Scientist: The target is the nucleoid protein Alba from Desulfurococcaceae: MSSERVLNVGRKSLDDYIVEVILMFQEGSERVVLKGVGPYISRAVDLYNALVSRMGDSVELVKVGIGSERIKGRMKPFIAIEIRKKY

The starting antibody Fv, numbered sequentially along each chain, is: VH: QVQLVQSGAEVKKPGSSVKVSCKASGYTFTNSNINWVRQAPGQGLEYLGIILVFFDATNYNEKFKGRVTITADKSTSTAYMELSSLRSEDTAVYYCARDLEDDNGPSSGMDVWGQGTMVTVSS VL: DVVMTQSPLSLPVTLGQPASISCRSSQSLLVEKDIYNLYWFQQRPGQSPRRLIYQASNRASGVPDRFSGSGSGTDFTLKISRVEAEDVGVYYCMQRLHAELTFGQGTKLEIK

Predicted complex (target, then binder):
């Protein structure tokens, strides 16, 4: 039984996002998707790497999706990094 | 018995700093987050920020960024909140409150509160 | 910022009668299906706040069963089925949709 939450990566600091993700897990989410669109793709990857560094074996990469989506009539690339908390 | 015990009341001048302590006992301190909340006389509750003790990671309310610093000393099981550049409107009771990750669930939010620390800022 | 609005702000109640406190948020507090990061706290006169309800409807340990929480989306309610003298105090809702959390203004419950 899994629950899933999407975090849209933007301009906040990585430390702020790390706290958000950890709190999402503590509040009952089993999976979190780190989504980066356009210029924020690299920041989503940076966030994933920072989470692994901080949490070590407590997180697991479930899957990575890449693609494009239409936003305001323009196609924008994205990455979706799904992680879960290991027990 | 799980407790959060805070440092005593403080009287401060405008422009100075205050550092309030919050000593935890009766549980594994590093398994918790410590939130800081204040309450001006006759007013409601206002969030200052949080430290995730295990990770030594902090997040602050934007209103207080640049003036508030939250830290933890794992060896003494004590969290600290320091507020700088004090003004009269910072007069309030300051509370710490823990989140605890339990064995099986997400029931962590602010389940135990400290007794409060009155900080009075006056000329 | 998510704005939390409570009503009423003052609630005089006769002992033994029910009480109801509303809390509305400026955006949905849905975390995932049927889970809302909405909390209720009680602050008795001269005391620290005490958690009553977590995730909108779950009663905290040691909280009497006359307290119940309900609601979804942006609209939440705390109910006391039969008010007792020790229920006097101020009640706060709180949200933690993200790391930044916000409180409602508080509802002062008094015995009339």
């Amino acid at each position: 039984m899994s629950s899933e939450r999407v975090l849209n990566v933007g301009r906040k600091s990585l430390d702020d996002y790390i706290v958000e993700v950890i709190l999402m897990f503590q509040e009952g989410s089993e999976r979190v998707v780190l989504k980066g669109v356009g210029p924020y793709i690299s920041r989503a990857v940076d966030l994933y790497n920072a989470l692994v560094s901080r949490m070590g074996d407590s997180v697991e990469l479930v899957k990575v999706g890449i693609g494009s989506e239409r936003i305001k009539g323009r196609m924008k690339p994205f990455i979706a990094i799904e992680i879960r908390k290991k027990y | 018995q799980v407790q959060l015990v805070q440092s005593g009341a403080e009287v401060k001048k405008p422009g100075s700093s205050v550092k309030v302590s919050c000593k935890a006992s009766g549980y594994t301190f590093t398994n918790s987050n410590i939130n800081w909340v204040r309450q001006a006389p006759g007013q409601g509750l206002e969030y200052l920020g949080i430290i995730l003790v295990f990770f030594d990671a902090t997040n602050y309310n934007e209103k207080f960024k640049g003036r508030v610093t939250i830290t933890a000393d794992k060896s003494t099981s004590t969290a600290y909140m320091e507020l700088s550049s004090l003004r009269s409107e910072d007069t309030a009771v300051y509370y710490c409150a823990r989140d605890l990750e339990d064995d099986n669930g997400p029931s962590s939010g602010m389940d135990v509160w400290g007794q409060g620390t009155m900080v009075t800022v006056s000329s | 910022d998510v704005v939390m609005t409570q009503s009423p702000l003052s609630l005089p109640v006769t002992l033994g009668q029910p009480a109801s406190i509303s809390c509305r948020s400026s955006q949905s507090l849905l975390v995932e299906k049927d889970i809302y990061n909405l909390y209720w706290f009680q602050q008795r006169p001269g005391q620290s706040p005490r958690r009553l309800i977590y995730q909108a409807s779950n009663r905290a340990s040691g909280v009497p069963d006359r307290f119940s929480g309900s609601g979804s989306g942006t609209d939440f309610t705390l109910k006391i089925s039969r008010v007792e003298a020790e229920d006097v105090g101020v009640y706060y809702c709180m949200q933690r949709l993200h790391a930044e959390l916000t409180f409602g203004q508080g509802t002062k419950l008094e015995i009339k």

Colleague: Every structure and binding outcome we discuss is a computational prediction, not an assay result.

Scientist: In the first round, heavy-chain I50 rests against target L23. Rate I50L as positive, negative, or null for affinity.

Colleague: Null, most likely, by the prediction, so the starting design remains the current lead. Leucine also rests on target L23, apparently doing the same hydrophobic job.

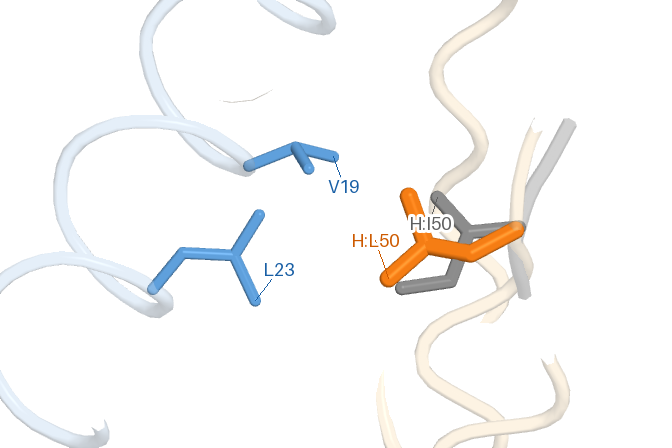
Heavy-chain I50L, with the old side chain in gray, the new one in orange, and target V19 and L23 in blue. These views use one predicted model apiece and draw its polar contacts as dashes; the text follows the consensus of the predictions, so the two can differ.

Scientist: Heavy-chain L52 sits against V19 and I22 on a target helix. What's the effect of L52Y on binding?

Colleague: Negative, with a large predicted loss. No reliable binding pose emerges, so I can only infer that tyrosine is too bulky or polar for this patch.

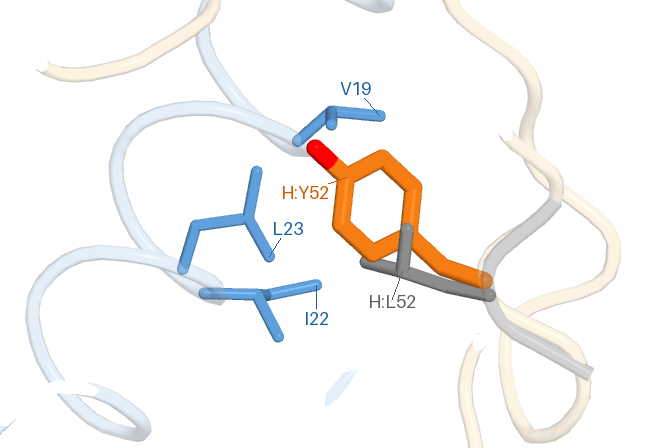
Heavy-chain L52Y laid onto the lead's pose, with target V19, I22 and L23.

Scientist: Should heavy-chain L52D, replacing that same leucine, go into affinity maturation?

Colleague: No; it seems to undermine predicted binding severely. Again the pose is uncertain. Aspartate is small, so the likely problem is placing a charge against hydrophobic side chains.

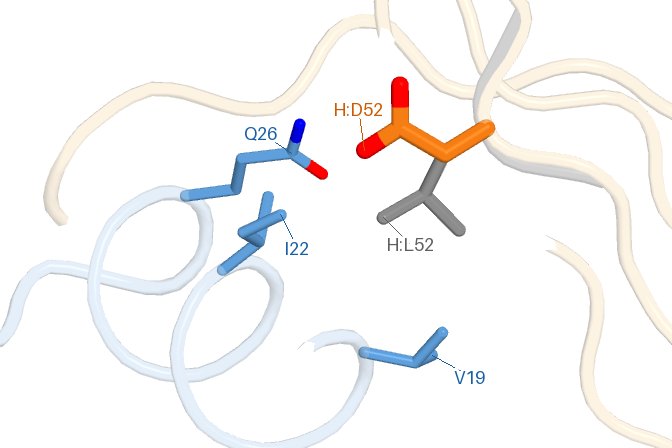
Heavy-chain L52D laid onto the lead's pose, with target V19, I22 and Q26.

Scientist: Light-chain N37, in CDR-L1, touches and hydrogen-bonds to target E27. Is N37S something I'd regret ordering, binding-wise?

Colleague: No, it greatly improves predicted binding and becomes the current lead. Serine keeps both interactions, while light-chain V31 and Y39 now reach target E27, Y39 with a hydrogen bond. The smaller side chain probably lets its neighbours close around the glutamate.

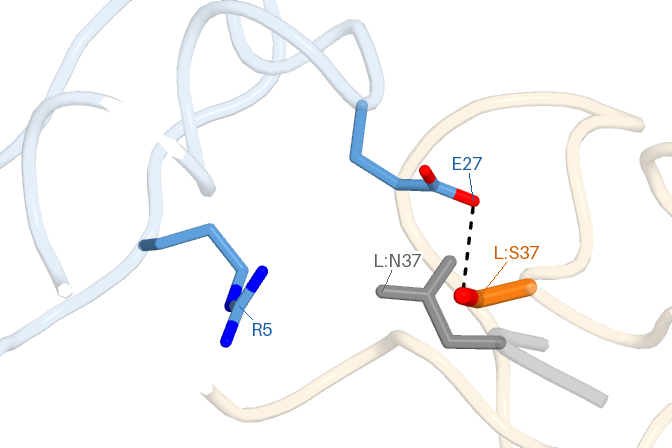
Light-chain N37S with target R5 and E27.

Scientist: Heavy-chain F55, in CDR-H2, lies against target I22, R54 and M55, and its backbone hydrogen-bonds to that arginine. Rate F55W as positive, negative, or null.

Colleague: Most likely null for computed affinity, so phenylalanine stays. Tryptophan preserves those contacts, and heavy-chain E101 gains one with target Q26. Either aromatic ring seems to cover this patch adequately.

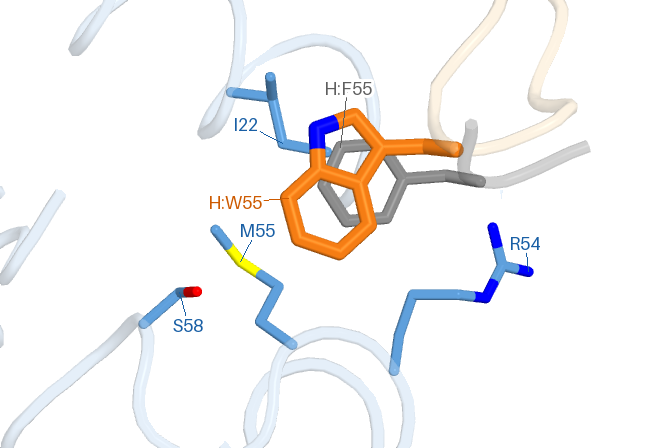
Heavy-chain F55W with target I22, R54, M55 and S58.

Scientist: Light-chain Q55, in CDR-L2, hydrogen-bonds to the backbone of target E27. What's the effect of Q55D?

Colleague: Strongly negative in the prediction. There is no dependable pose to inspect, but aspartate would bring a negative charge near target E27, and repulsion is a plausible cause.

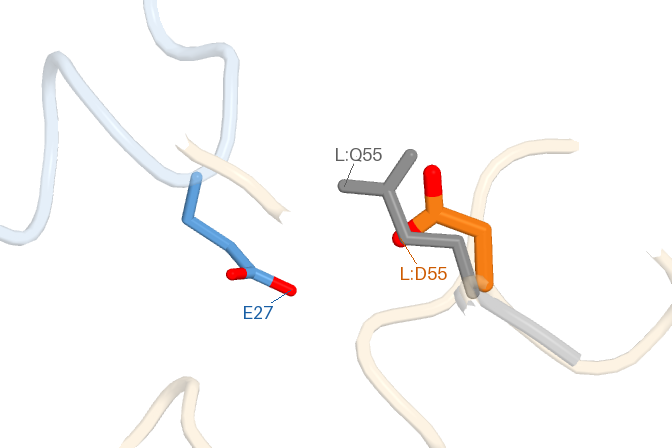
Light-chain Q55D laid onto the lead's pose, with target E27.

Scientist: Light-chain Y39 now leans on target E27 and hydrogen-bonds to it. Should Y39K go into affinity maturation?

Colleague: Optional; modelled binding seems unaffected, and the lead keeps tyrosine. Lysine forms a salt bridge with target E27, light-chain V31 reaches target S29, and light-chain A99 trades packing for a backbone hydrogen bond to target E20. However, hydrogen bonds from heavy-chain N59 to target D16 and from light-chain Q55 to target E27 disappear. The gains and losses may cancel.

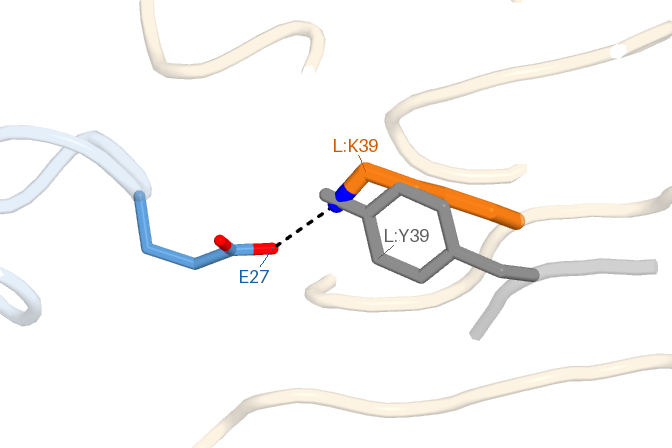
Light-chain Y39K with target E27.

Scientist: In the current lead, light-chain R96 of CDR-L3 forms a salt bridge with target E27. Would I regret ordering R96G?

Colleague: Probably; predicted binding gets far worse. The complex has no trustworthy pose. Glycine removes both the charge and the long side chain, which may leave the glutamate poorly supported and the loop looser.

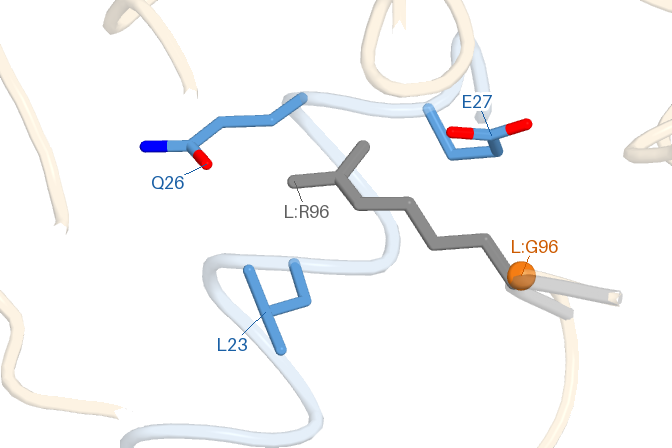
Light-chain R96G laid onto the lead's pose, with target L23, Q26 and E27.

Scientist: Light-chain S37 touches and hydrogen-bonds to target E27. Rate S37H as positive, negative, or null.

Colleague: Negative, most likely, with a large computed drop. Histidine keeps both interactions, but light-chain V31 loses contact with target E27 and G28, and light-chain Y39 no longer packs against E27. The ring appears to crowd its neighbours away.

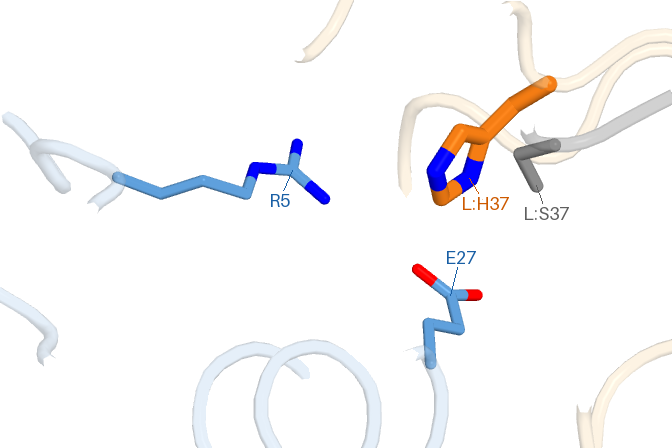
Light-chain S37H with target R5 and E27.

Scientist: Heavy-chain A57, in CDR-H2, only grazes target V19 and R54. What's the effect of A57L?

Colleague: Positive. Predicted binding improves, and the substitution joins light-chain N37S in the current lead. Leucine nestles against target D15, I18, V19 and R54, probably filling space on the helices that alanine leaves empty.

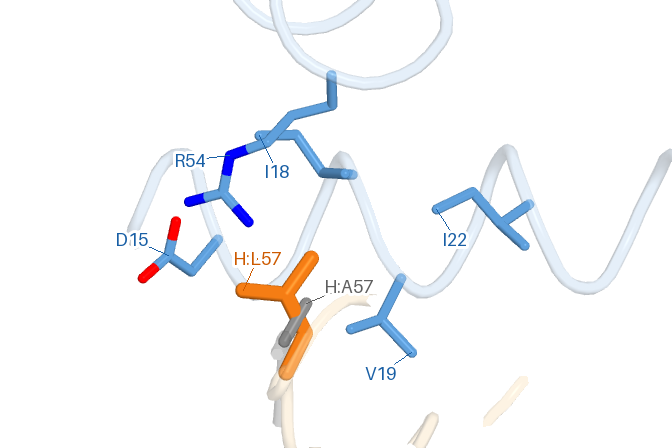
Heavy-chain A57L with target D15, I18, V19, I22 and R54.

Scientist: Light-chain E32, in CDR-L1, sits close to another glutamate, target E30. Should E32G go into affinity maturation?

Colleague: Yes; it seems to boost predicted binding, and the lead takes it on. Glycine merely brushes target S3 and G28, while the backbone of light-chain V31 gains a hydrogen bond to target S29. Packing is lost between heavy-chain N59 and target V19, and between light-chain S37 and target E27. Relief of charge repulsion, perhaps with the new bond, likely outweighs that.

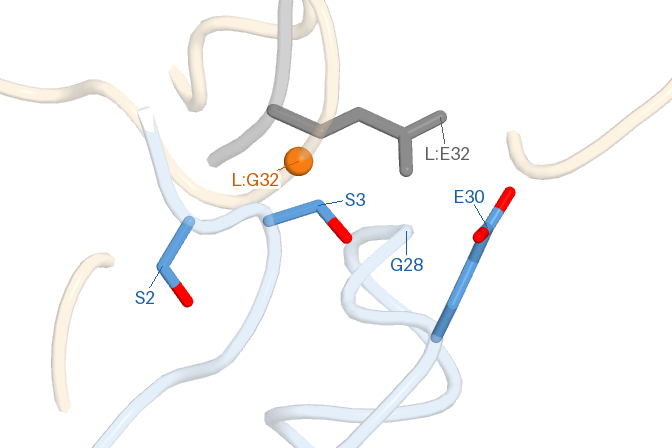
Light-chain E32G with target S2, S3, G28 and E30.

Scientist: Heavy-chain E101, in CDR-H3, makes a salt bridge with target K85. Is E101L something I'd regret ordering?

Colleague: Not really; expected binding is about the same, and glutamate stays. Leucine gives up the bridge and settles against target Q26. Either that compensates, or the bridge contributes little.

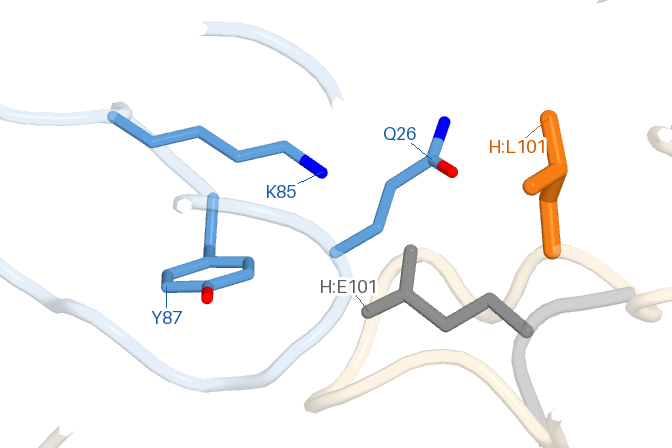
Heavy-chain E101L with target Q26, K85 and Y87.

Scientist: Heavy-chain T58, in CDR-H2, makes glancing contact with target D16 and V19. Rate T58I as positive, negative, or null.

Colleague: Null, most likely, as modelled, so threonine remains. Isoleucine is just as peripheral, which probably leaves its extra hydrophobic surface unused.

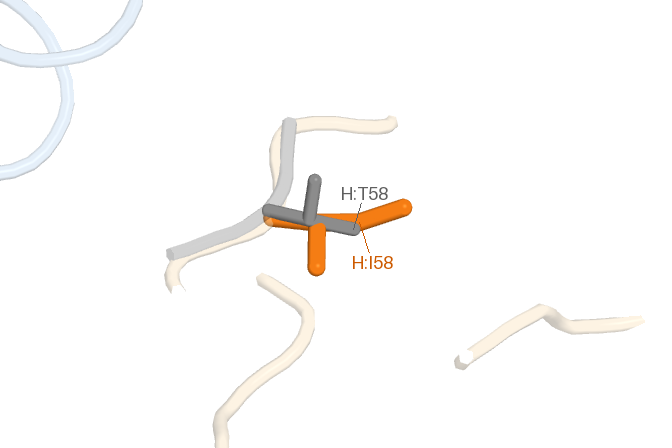
Heavy-chain T58I, with no target residue close enough to be drawn.

Scientist: Heavy-chain S108, in CDR-H3, skims target Q26 and E27. What's the effect of S108P?

Colleague: Neutral in the prediction, so it isn't carried forward. Proline rests on target E27, heavy-chain P106 reaches target Q26, and light-chain Q55 gains a hydrogen bond to the backbone of target E27. These contacts don't explain why nothing improves.

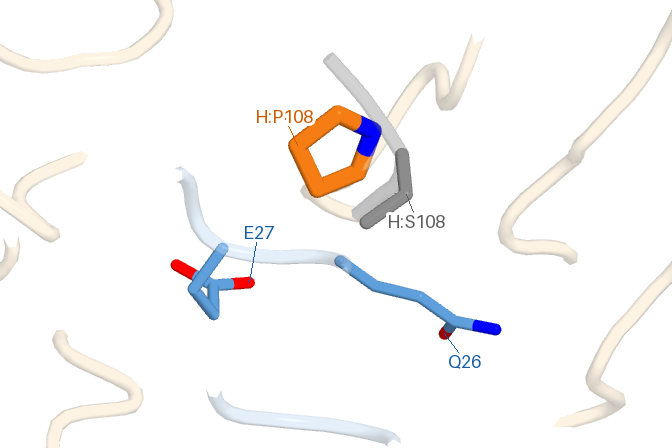
Heavy-chain S108P with target Q26 and E27.

Scientist: In the current lead, light-chain R96 lies against target E27. Should R96Y go into affinity maturation?

Colleague: No; it seems to undermine computed binding badly, and no convincing pose results. Since glycine and tyrosine both fare poorly, size alone seems insufficient. Arginine's positive charge or flexible reach probably matters.

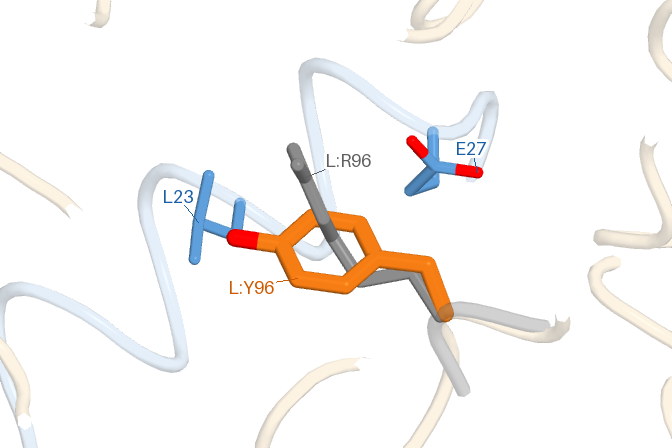
Light-chain R96Y laid onto the lead's pose, with target L23 and E27.

Scientist: Light-chain S37 still hydrogen-bonds to target E27. Would I regret ordering S37R?

Colleague: Probably; predicted binding gets much worse. Arginine lies against target E27 and forms a salt bridge, and heavy-chain N59 gains a hydrogen bond to target D16. But light-chain V31 loses its bond to target S29, and packing disappears between light-chain Y39 and target E27, and between heavy-chain I50 and target L23. As with histidine, bulk seems to disturb the surrounding fit.

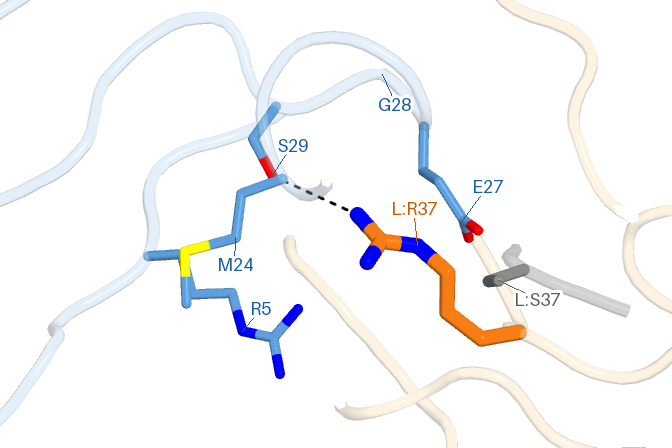
Light-chain S37R with target R5, M24, E27, G28 and S29.

Scientist: This round returns to heavy-chain S108, at the edge of target Q26 and E27. Rate S108N as positive, negative, or null.

Colleague: Null, most likely, for predicted affinity, so serine stays. Asparagine hydrogen-bonds to the backbone of target Q26, but that may only replace a bond to water.

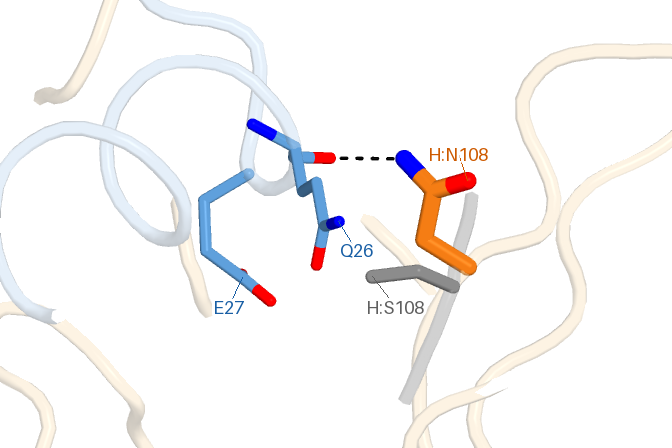
Heavy-chain S108N with target Q26 and E27.

Scientist: Which design comes out best overall?

Colleague: The one with heavy-chain A57L and light-chain E32G+N37S, predicted to bind far better than the start through a confidently modelled interface: VH: QVQLVQSGAEVKKPGSSVKVSCKASGYTFTNSNINWVRQAPGQGLEYLGIILVFFDLTNYNEKFKGRVTITADKSTSTAYMELSSLRSEDTAVYYCARDLEDDNGPSSGMDVWGQGTMVTVSS VL: DVVMTQSPLSLPVTLGQPASISCRSSQSLLVGKDIYSLYWFQQRPGQSPRRLIYQASNRASGVPDRFSGSGSGTDFTLKISRVEAEDVGVYYCMQRLHAELTFGQGTKLEIK

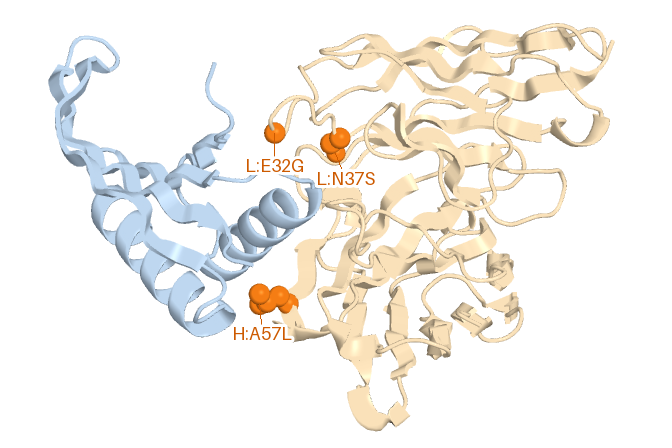
The whole final complex, with the target in pale blue, the binder in pale orange, and side chains that differ from the start as orange spheres.

Scientist: So what does this target want from a binder?

Colleague: The predictions favor hydrophobic cover for its helices, around target I18, V19, I22, L23 and R54. On the heavy chain, that means isoleucine or leucine at 50, leucine at 52 and 57, and phenylalanine or tryptophan at 55. Heavy-chain positions 58, 101 and 108 tolerate the substitutions tried without benefit.

They also favor a close-fitting polar cluster around target E27, built on the light chain from a small serine at 37, tyrosine or lysine at 39, and arginine at 96, with glycine at 32 nearby.

They argue against tyrosine or aspartate at heavy-chain 52, acidic side chains at light-chain 32 and 55, and bulk at light-chain 37, even when it offers a salt bridge.